The target is the GIY-YIG domain-containing protein from Cafeteria roenbergensis virus.

Target sequence: MNNYNLYLLTHTIHNRTYLGITNNLQRRIRQHNCEIKGGARYTSSFLLGGNWEYHFIKGKLTKSQALSYERTIKNMRRKGKGKTPVERRMYLIYKVCINLND

Starting nanobody, numbered sequentially along the chain: QVQLQESGGGLVQAGGSLRLSCAASGTISRFYFMGWYRQAPGKQREWVAGILSGGTTIYADFVKGRFTISRDNAKNTVFLQMNSLKPEDTAVYYCNRHDYGINFGSSPWGKGTQVTVSS

Computed backbone of the complex, before any changes:
Amino acid sequence: MNNYNLYLLTHTIHNRTYLGITNNLQRRIRQHNCEIKGGARYTSSFLLGGNWEYHFIKGKLTKSQALSYERTIKNMRRKGKGKTPVERRMYLIYKVCINLND
Amino acid sequence: QVQLQESGGGLVQAGGSLRLSCAASGTISRFYFMGWYRQAPGKQREWVAGILSGGTTIYADFVKGRFTISRDNAKNTVFLQMNSLKPEDTAVYYCNRHDYGINFGSSPWGKGTQVTVSS
């Protein structure tokens, strides 16, 4: 079943990112923005103004593929290139996810 | 919305060079990534090189320094300089882009530009 997504969030005010996976993009962003229960500890700590937004989405993944991508990218966090946290995370995402034929 | 036009392909002898161009028209300021891909007959399309909007470049392992991706700041054009070409580089080359907030891989493909490397 290919209903999972790998996603990167950016915050509208803070220079911060969050990498995650979900099978329900609409519910997940509401959770991260504390509109409903179930958000992540990290994203919930930014409750003062602004919102989390999707910056990158790679869909149509199995749960196993999504978990594998997420783990690989998180393990490479020291190897990012770019001037901003967003650029460095996007570099890693592309380096891992750039082939369209998984 | 954004349209991409590949050009610069042709027939070249092994060891030769070509420079491919990817010209974009439309709303370009929102792209995050532009990449070159290639597809040989009977094979799946594979990634070759990419450039982020900030200028950082990424290459597939098989490139091994033979190709260089670059961008013309004056305009929405990305190049692939291909040196030391081999017969196995024969393929149709495509560019594609990724805008912020869009599913990766969902942008339409253009017609591409044919590169043929003879021995």
């Amino acid at each position: 079943m290919n209903n999972y997504n790998l996603y990167l969030l950016t915050h509208t005010i803070h220079n911060r990112t969050y990498l995650g996976i979900t099978n329900n993009l609409q519910r997940r962003i509401r959770q991260h923005n504390c509109e409903i229960k179930g958000g992540a500890r990290y994203t919930s700590s930014f409750l003062l103004g602004g919102n989390w937004e999707y910056h990158f989405i790679k869909g149509k993944l199995t749960k196993s593929q999504a978990l594998s991508y997420e783990r690989t990218i998180k393990n490479m966090r020291r190897k990012g290139k770019g001037k901003t946290p967003v650029e460095r995370r996007m570099y890693l995402i592309y380096k891992v996810c750039i082939n369209l034929n998984d | 919305q954004v349209q991409l036009q590949e050009s610069g392909g042709g027939l070249v002898q092994a060891g030769g060079s070509l420079r491919l161009s990817c010209a974009a028209s439309g709303t370009i300021s929102r792209f995050y990534f532009m990449g070159w891909y290639r597809q040989a007959p009977g094979k799946q399309r594979e990634w070759v090189a990419g450039i982020l909007s900030g200028g950082t470049t990424i290459y597939a392992d098989f490139v091994k320094g033979r190709f260089t991706i670059s961008r013309d700041n004056a305009k929405n054009t990305v190049f692939l300089q291909m040196n030391s070409l081999k017969p196995e580089d024969t393929a149709v080359y495509y560019c594609n882009r990724h805008d912020y907030g869009i599913n990766f891989g969902s942008s339409p493909w253009g017609k591409g530009t044919q590169v043929t490397v003879s021995s």

All structures and binding outcomes here are computed, and none has been checked by experiment.

The first step puts I58A and H98L into the starting binder: a probable large impairment. The binder's I58, in CDR2, originally rests against target Y91, while its H98, in CDR3, touches target F56 and Y94 and hydrogen-bonds to the latter. Alanine has less reach and leucine cannot make that bond. Either loss could matter, but the variant has no reliable pose to inspect.

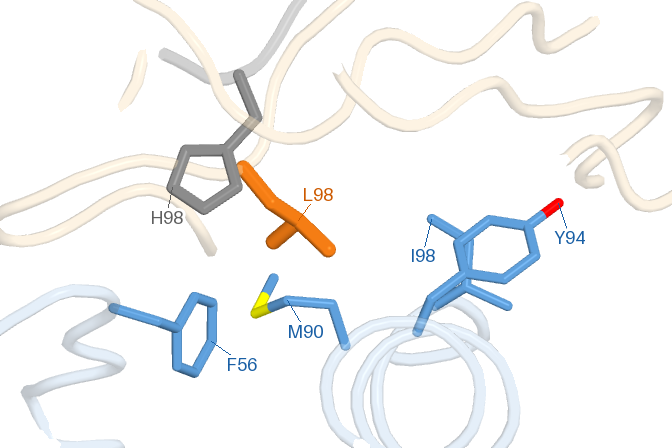
H98L is shown near target F56, M90, Y94 and I98, with the old side chain gray, the new one orange and target residues blue. Here and below, any dashes link polar atoms that lie close in one sampled model; only those that persist from model to model count as bonds in the text.

The binder with F33Y, G54P and G101D is predicted to fall far short of the starting design, and it cannot be placed with confidence. Its original F33, in CDR1, lies against target Y94 and I98, G54 in CDR2 grazes target E87, and G101 in CDR3 shares a backbone hydrogen bond with target H55. Replacing glycines restricts how loops bend, which may contribute, though no single replacement can be blamed.

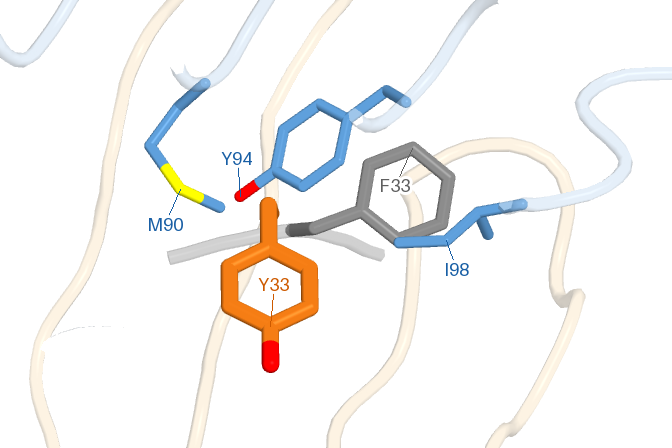
F33Y is shown with target M90, Y94 and I98.

Y32F versus the starting design: about equivalent in predicted binding. In CDR1, phenylalanine keeps the tyrosine's contacts with target M90 and Y94 and adds target H55, while the binder's G101 and F104 lose their backbone hydrogen bonds to target H55 and I57. The hydroxyl seems to offer little net benefit, and the starting design stays.

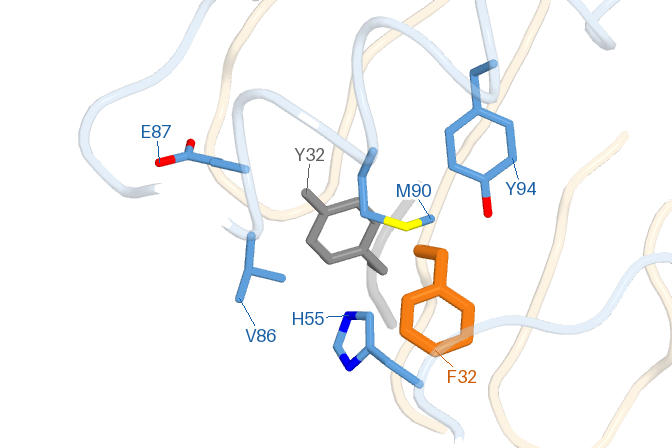
Y32F is shown among target H55, V86, E87, M90 and Y94.

The Y32K, L52V variant shows greatly reduced predicted binding and yields no dependable pose. Lysine brings a charge where a ring lay against target M90 and Y94. Valine shortens the CDR2 side chain that spanned target Y91 and Y94. Both could disturb packing against this helix, but their effects cannot be separated.

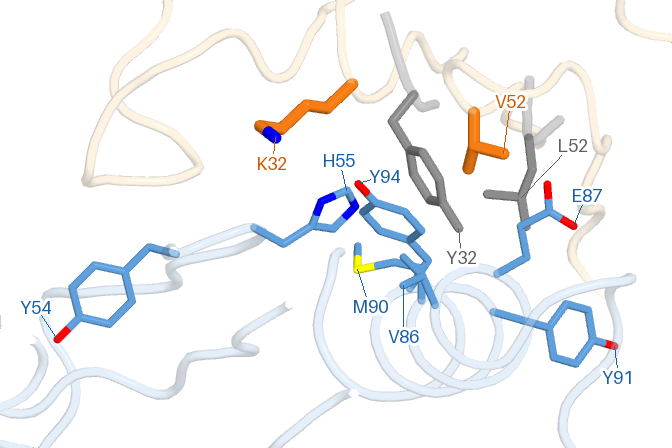
Y32K and L52V are shown near target H55, M90, Y91 and Y94.

Y32G is a probable large improvement. Glycine gives up the ring's packing against target M90 and Y94, and only brushes Y94. In exchange, the binder's Y100 reaches target M90 and its F104 reaches target C97. A reasonable inference is that removing the side chain lets CDR3 settle more closely, so a residue that touches the target can still be in the way. This becomes the best design so far.

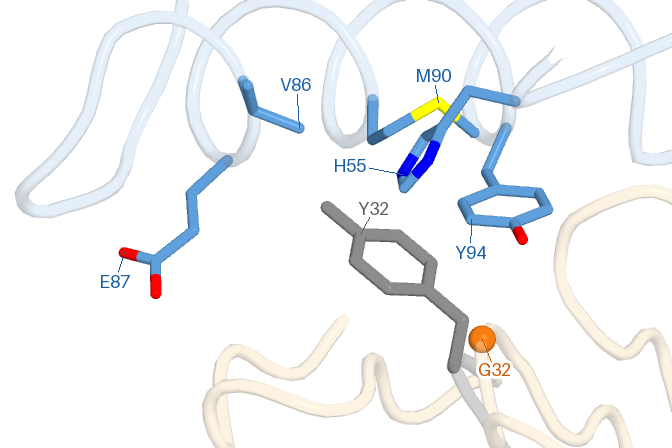
Y32G is shown with target H55, V86, E87, M90 and Y94.

The binder with G54H, N96F and G105T is expected to outbind the best design so far. Where glycine only grazed target E87, histidine lies against it and hydrogen-bonds to the backbone of target K81. In CDR3, threonine trades a faint touch on target L100 for a hydrogen bond to the target's G59 backbone and contact with K60. Binder position 96 has no lasting target contact before or after. The new polar anchors plausibly help, though credit belongs to the group, and all three carry forward.

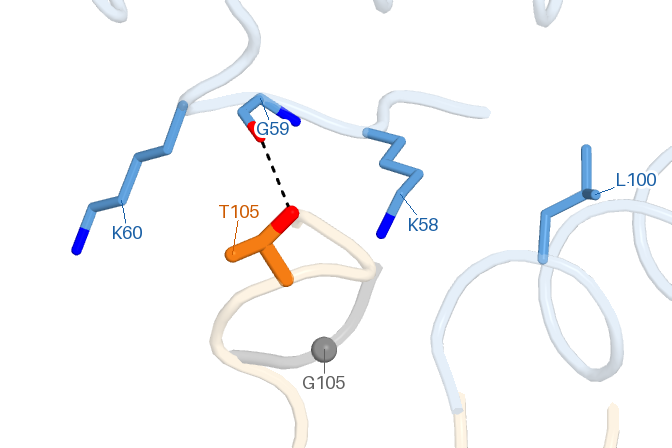
G105T is shown beside target K58, G59, K60 and L100.

H54F with Y100F, versus the best design so far: predicted to be much weaker, with no trustworthy pose. Phenylalanine at binder position 54 cannot reproduce histidine's side-chain bond to the target's K81 backbone. At position 100 it removes the hydroxyl from a CDR3 ring that sat against target H55, M90 and Y94. The lost bond is the likelier cause, although this step alone cannot establish that.

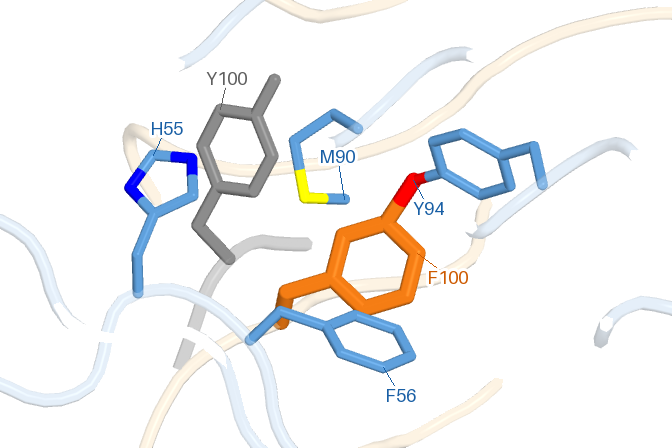
Y100F is shown with target H55, F56, M90 and Y94.

The L52D, N103S variant shows far poorer predicted binding, and its placement is uncertain. Aspartate puts a charge where the binder's leucine nestled against target Y91 and Y94, and burying a charge is usually costly. Serine shortens the CDR3 residue that hydrogen-bonded to the target's G59 backbone. Either could account for the decline.

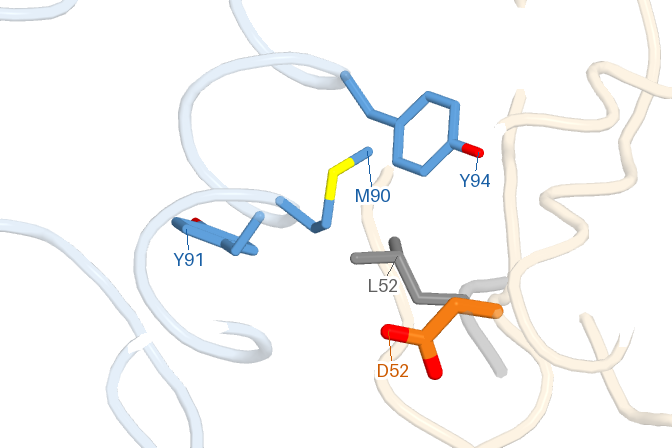
L52D is shown near target M90, Y91 and Y94, with the variant laid onto the earlier design's pose.

G32N with F33H is a probable large impairment. Asparagine finds no stable contact where glycine brushed target Y94. Histidine abandons the phenylalanine's partners, target Y94 and I98, to lie against target H55 and hydrogen-bond with it. The whole binder shifts: its L52 leaves target Y91 and Y94, its framework W47 moves onto them from I98, and its Q44 meets I98. The new bonds apparently cannot repay the loss of the original hydrophobic fit.

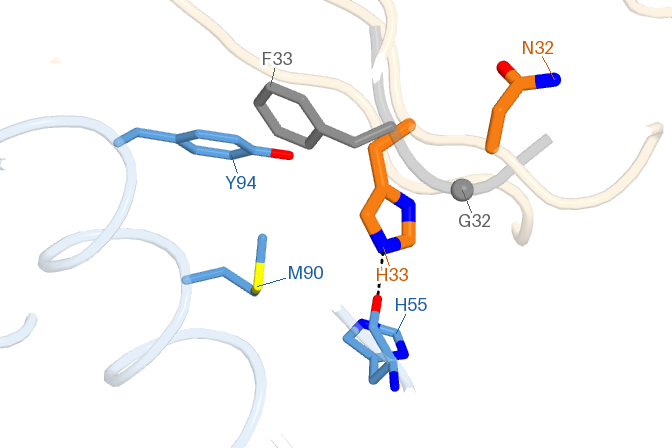
F33H and G32N are shown near target H55, M90 and Y94, with the old binder laid onto the new pose.

The binder with Y100F and N103D is predicted to outbind the best design so far, and both replacements are kept. Phenylalanine retains the contacts with target H55, M90 and Y94. Aspartate preserves the bond to the target's G59 backbone and adds contact with I57, and its charge may suit the nearby target K58 and K60. Since Y100F is tolerated here, suspicion for the earlier pair's decline falls more heavily on H54F.

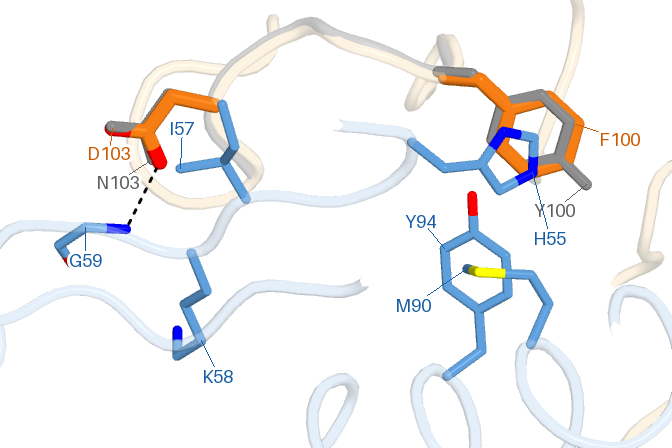
Y100F and N103D are shown with target H55, I57, K58, G59, M90 and Y94.

T56N with F100Y, versus the best design so far: equivalent by prediction, so neither is adopted. In CDR2, asparagine keeps threonine's contact with target Y91 but loses K81. Tyrosine touches target H55, M90 and Y94 just as phenylalanine does. Elsewhere, the binder's I58 gains target Y94 and its W109 leaves target L100. Unless the two replacements offset each other, either ring serves at position 100.

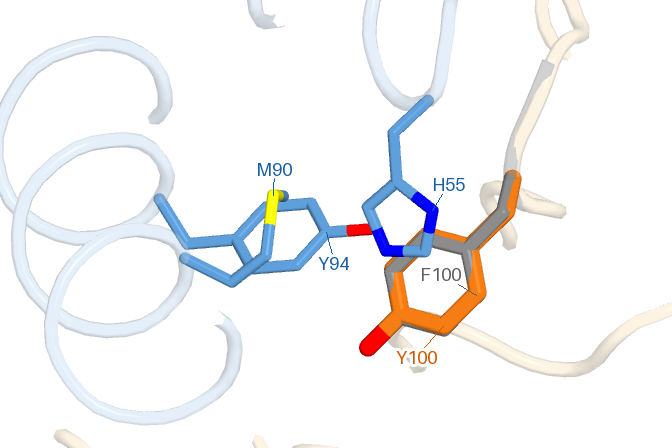
F100Y is shown against target H55, M90 and Y94.

The D103Y variant shows sharply reduced predicted binding. Tyrosine still touches target I57, but the hydrogen bond to the target's G59 backbone disappears, as does the contact between the binder's framework R45 and target L100. This replacement comes alone, so the cost is its own. The position appears to prefer a compact polar group that can meet the backbone over a bulky ring.

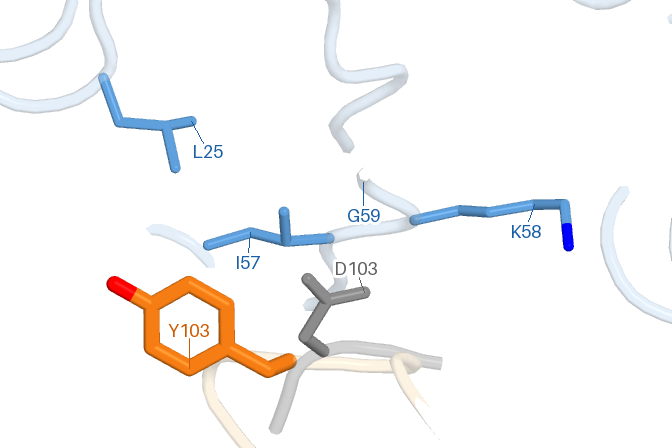
D103Y is shown with target L25, I57, K58 and G59.

H98L, D103K and F104M together are a probable large impairment, leaving no credible pose. Leucine again forfeits histidine's bond to target Y94. Lysine reverses the charge of the residue bonded to target G59, near two target lysines. Methionine replaces a ring that lay among target F56, K58, Y94 and C97 while its backbone paired with I57. With three CDR3 contacts altered at once, the cause remains open.

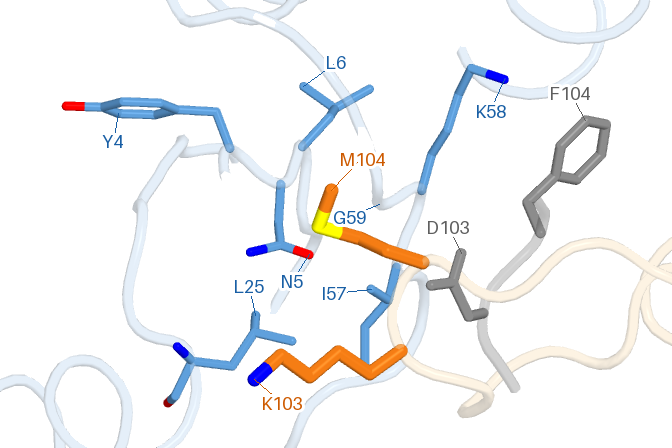
F104M and D103K are shown near target L25, I57, K58 and G59, with the variant laid onto the earlier design's pose.

The binder with T56F, H98W and I102T is expected to underperform the best design so far by a wide margin. Phenylalanine keeps target K81 but exchanges Y91 for G82, and threonine, like isoleucine, hardly meets target I57. Tryptophan adds target H55 and M90 to histidine's packing partners but lacks its bond to Y94. The binder's F100 loses target M90 and Y94, suggesting that tryptophan crowds it out, and its H54 loses the bond to target K81. A new bond from the binder's G32 backbone to target Y94 and contact between its F104 and target I98 do not compensate.

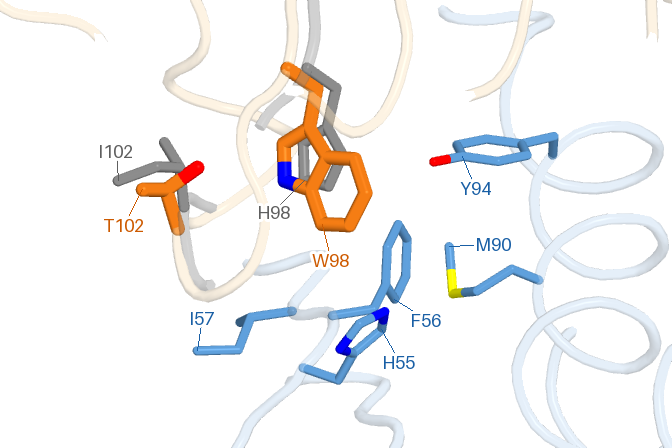
H98W and I102T are shown with target H55, F56, I57, M90 and Y94.

G32Y, F33Y and H54D versus the best design so far: much weaker in prediction. The restored tyrosine at 32 makes no persistent target contact, while that at 33 keeps target Y94 and I98. Aspartate loses histidine's bond to target K81 and sets a negative charge beside target E87, where repulsion is likely. The binder's T56 and I58 also lose target K81 and K95 respectively, although its F31 gains target H55 and its F104 gains I98.

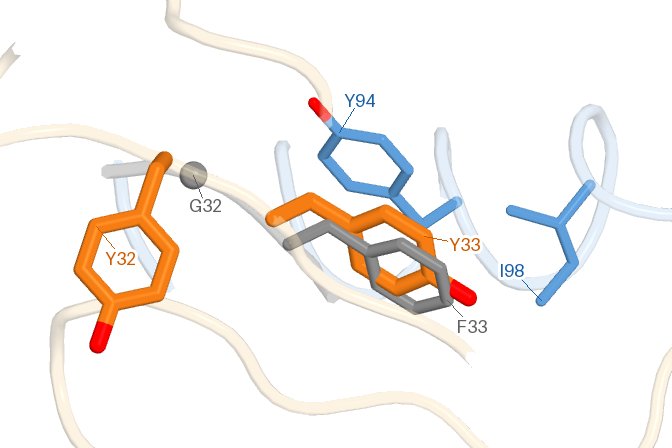
F33Y and G32Y are shown near target Y94 and I98.

The G32Y, H54D variant shows reduced predicted binding. Tyrosine only skims target Y94, as glycine did, and aspartate again sits by target E87 without the K81 bond. The binder's G101 loses its backbone bond to target H55, its D103 moves from target I57 to K58, and its I58 gains target Y94. The decline is smaller than in the previous step, which differs only by F33Y. That hydroxyl therefore seems costly, though the ring's contacts do not explain why.

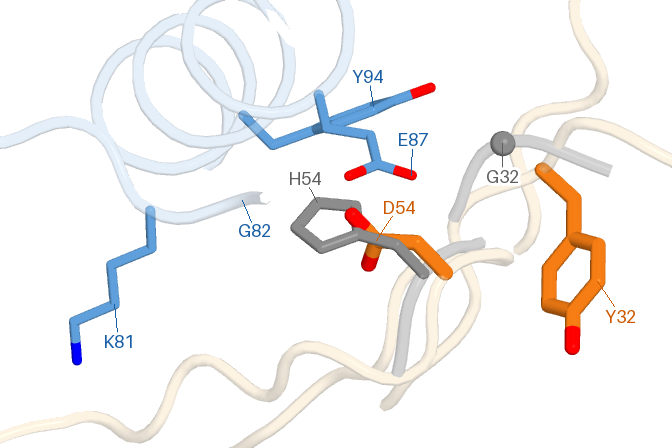
H54D and G32Y are shown with target K81, G82, E87 and Y94.

G32N alone is a probable impairment. Asparagine loses glycine's light touch on target Y94, and the effects spread. The binder's F100 leaves target M90, its H54 loses the bond to target K81, and its L52 slides from target Y91 to M90, while its I58 gains Y94. Even a modest side chain here seems to unsettle the neighboring loops. The larger decline of the earlier G32N, F33H pair points to an added cost from F33H.

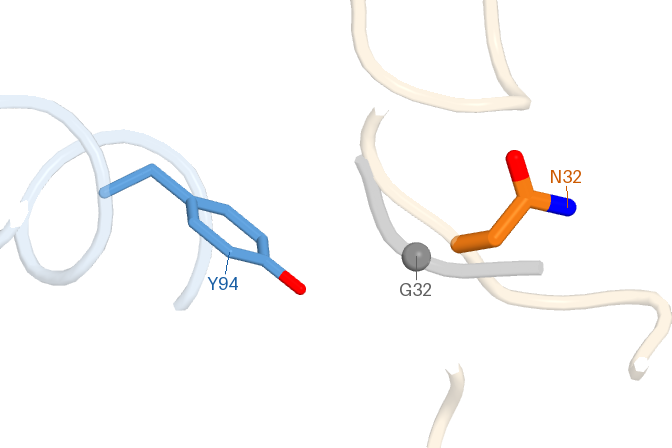
G32N is shown near target Y94.

The binder with T56I is predicted to match the best design so far, which stays unchanged. Isoleucine is branched like threonine and touches the same target residues, K81 and Y91, though the binder's R45 loses target L100. The threonine hydroxyl appears dispensable.

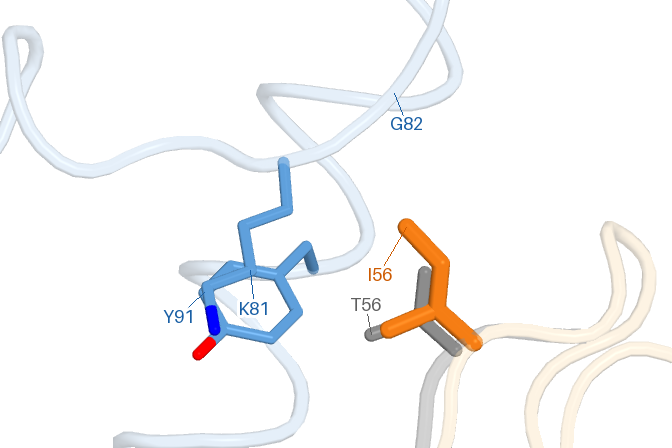
T56I is shown beside target K81, G82 and Y91.

R30S, G101Q and F104R versus the best design so far: predicted to be far weaker, with no convincing pose. The binder's R30, in CDR1, only grazed target H55, whereas G101 and F104 paired with the target's backbone at H55 and I57. Glutamine may constrain the loop, and arginine brings positive charge to a largely hydrophobic site beside target K58. Their individual effects are unknown.

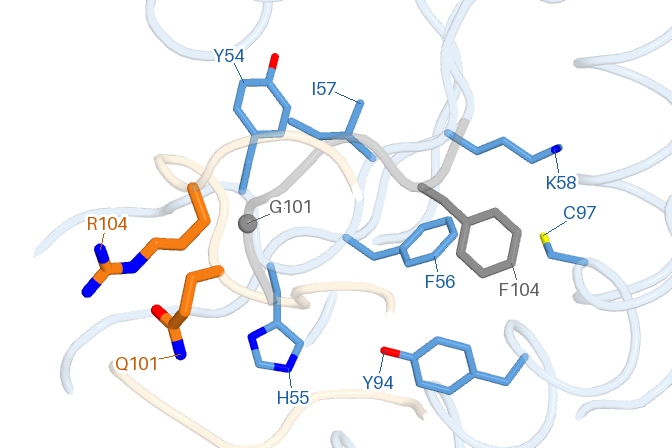
F104R and G101Q are shown near target H55, F56, I57, K58, Y94 and C97, with the variant laid onto the earlier design's pose.

The best design overall carries Y32G, G54H, N96F, Y100F, N103D and G105T. It has a confidently modelled interface and is predicted to bind far better than the starting nanobody.

Final sequence: QVQLQESGGGLVQAGGSLRLSCAASGTISRFGFMGWYRQAPGKQREWVAGILSHGTTIYADFVKGRFTISRDNAKNTVFLQMNSLKPEDTAVYYCFRHDFGIDFTSSPWGKGTQVTVSS

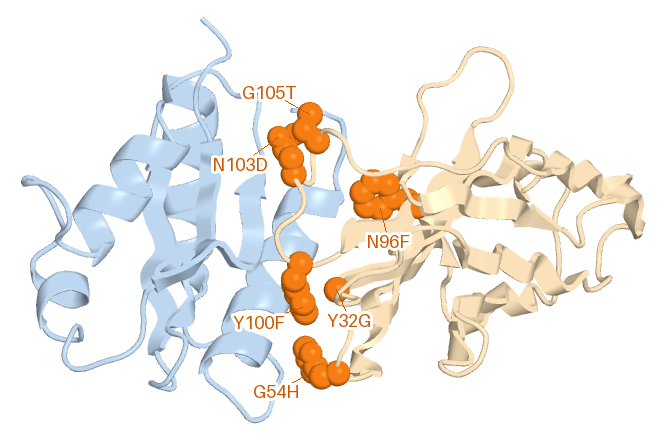
The whole final complex is shown with the target pale blue, the binder pale orange and side chains that differ from the start as orange spheres.

Against this target, the predictions favor hydrophobic cover for the helix bearing M90, Y91, Y94 and I98. The binder supplies it with F33, L52, I58, F104 and phenylalanine or tyrosine at 100, while its H98 adds a hydrogen bond to target Y94. Its framework Y37, R45, W47 and W109 cover target I98 and L100. Several of these positions are altered only in groups or not at all, so their individual importance is inferred.

Around that core, the predictions favor hydrogen bonds to the target's backbone. Binder G101 and F104 pair with the strand at H55 and I57, compact polar D103 and T105 reach target G59, and binder H54 reaches target K81. Binder position 32 does best as glycine, apparently leaving room for CDR3, and position 56 accepts threonine, isoleucine and probably asparagine.

The predictions argue most directly against a side chain at binder position 32, a more polar ring at 33 and a bulky ring at 103. With less certainty, they also discourage a negative charge facing target E87, charges within the hydrophobic core, and replacements that sacrifice the hydrogen bonds of the binder's H54 or H98.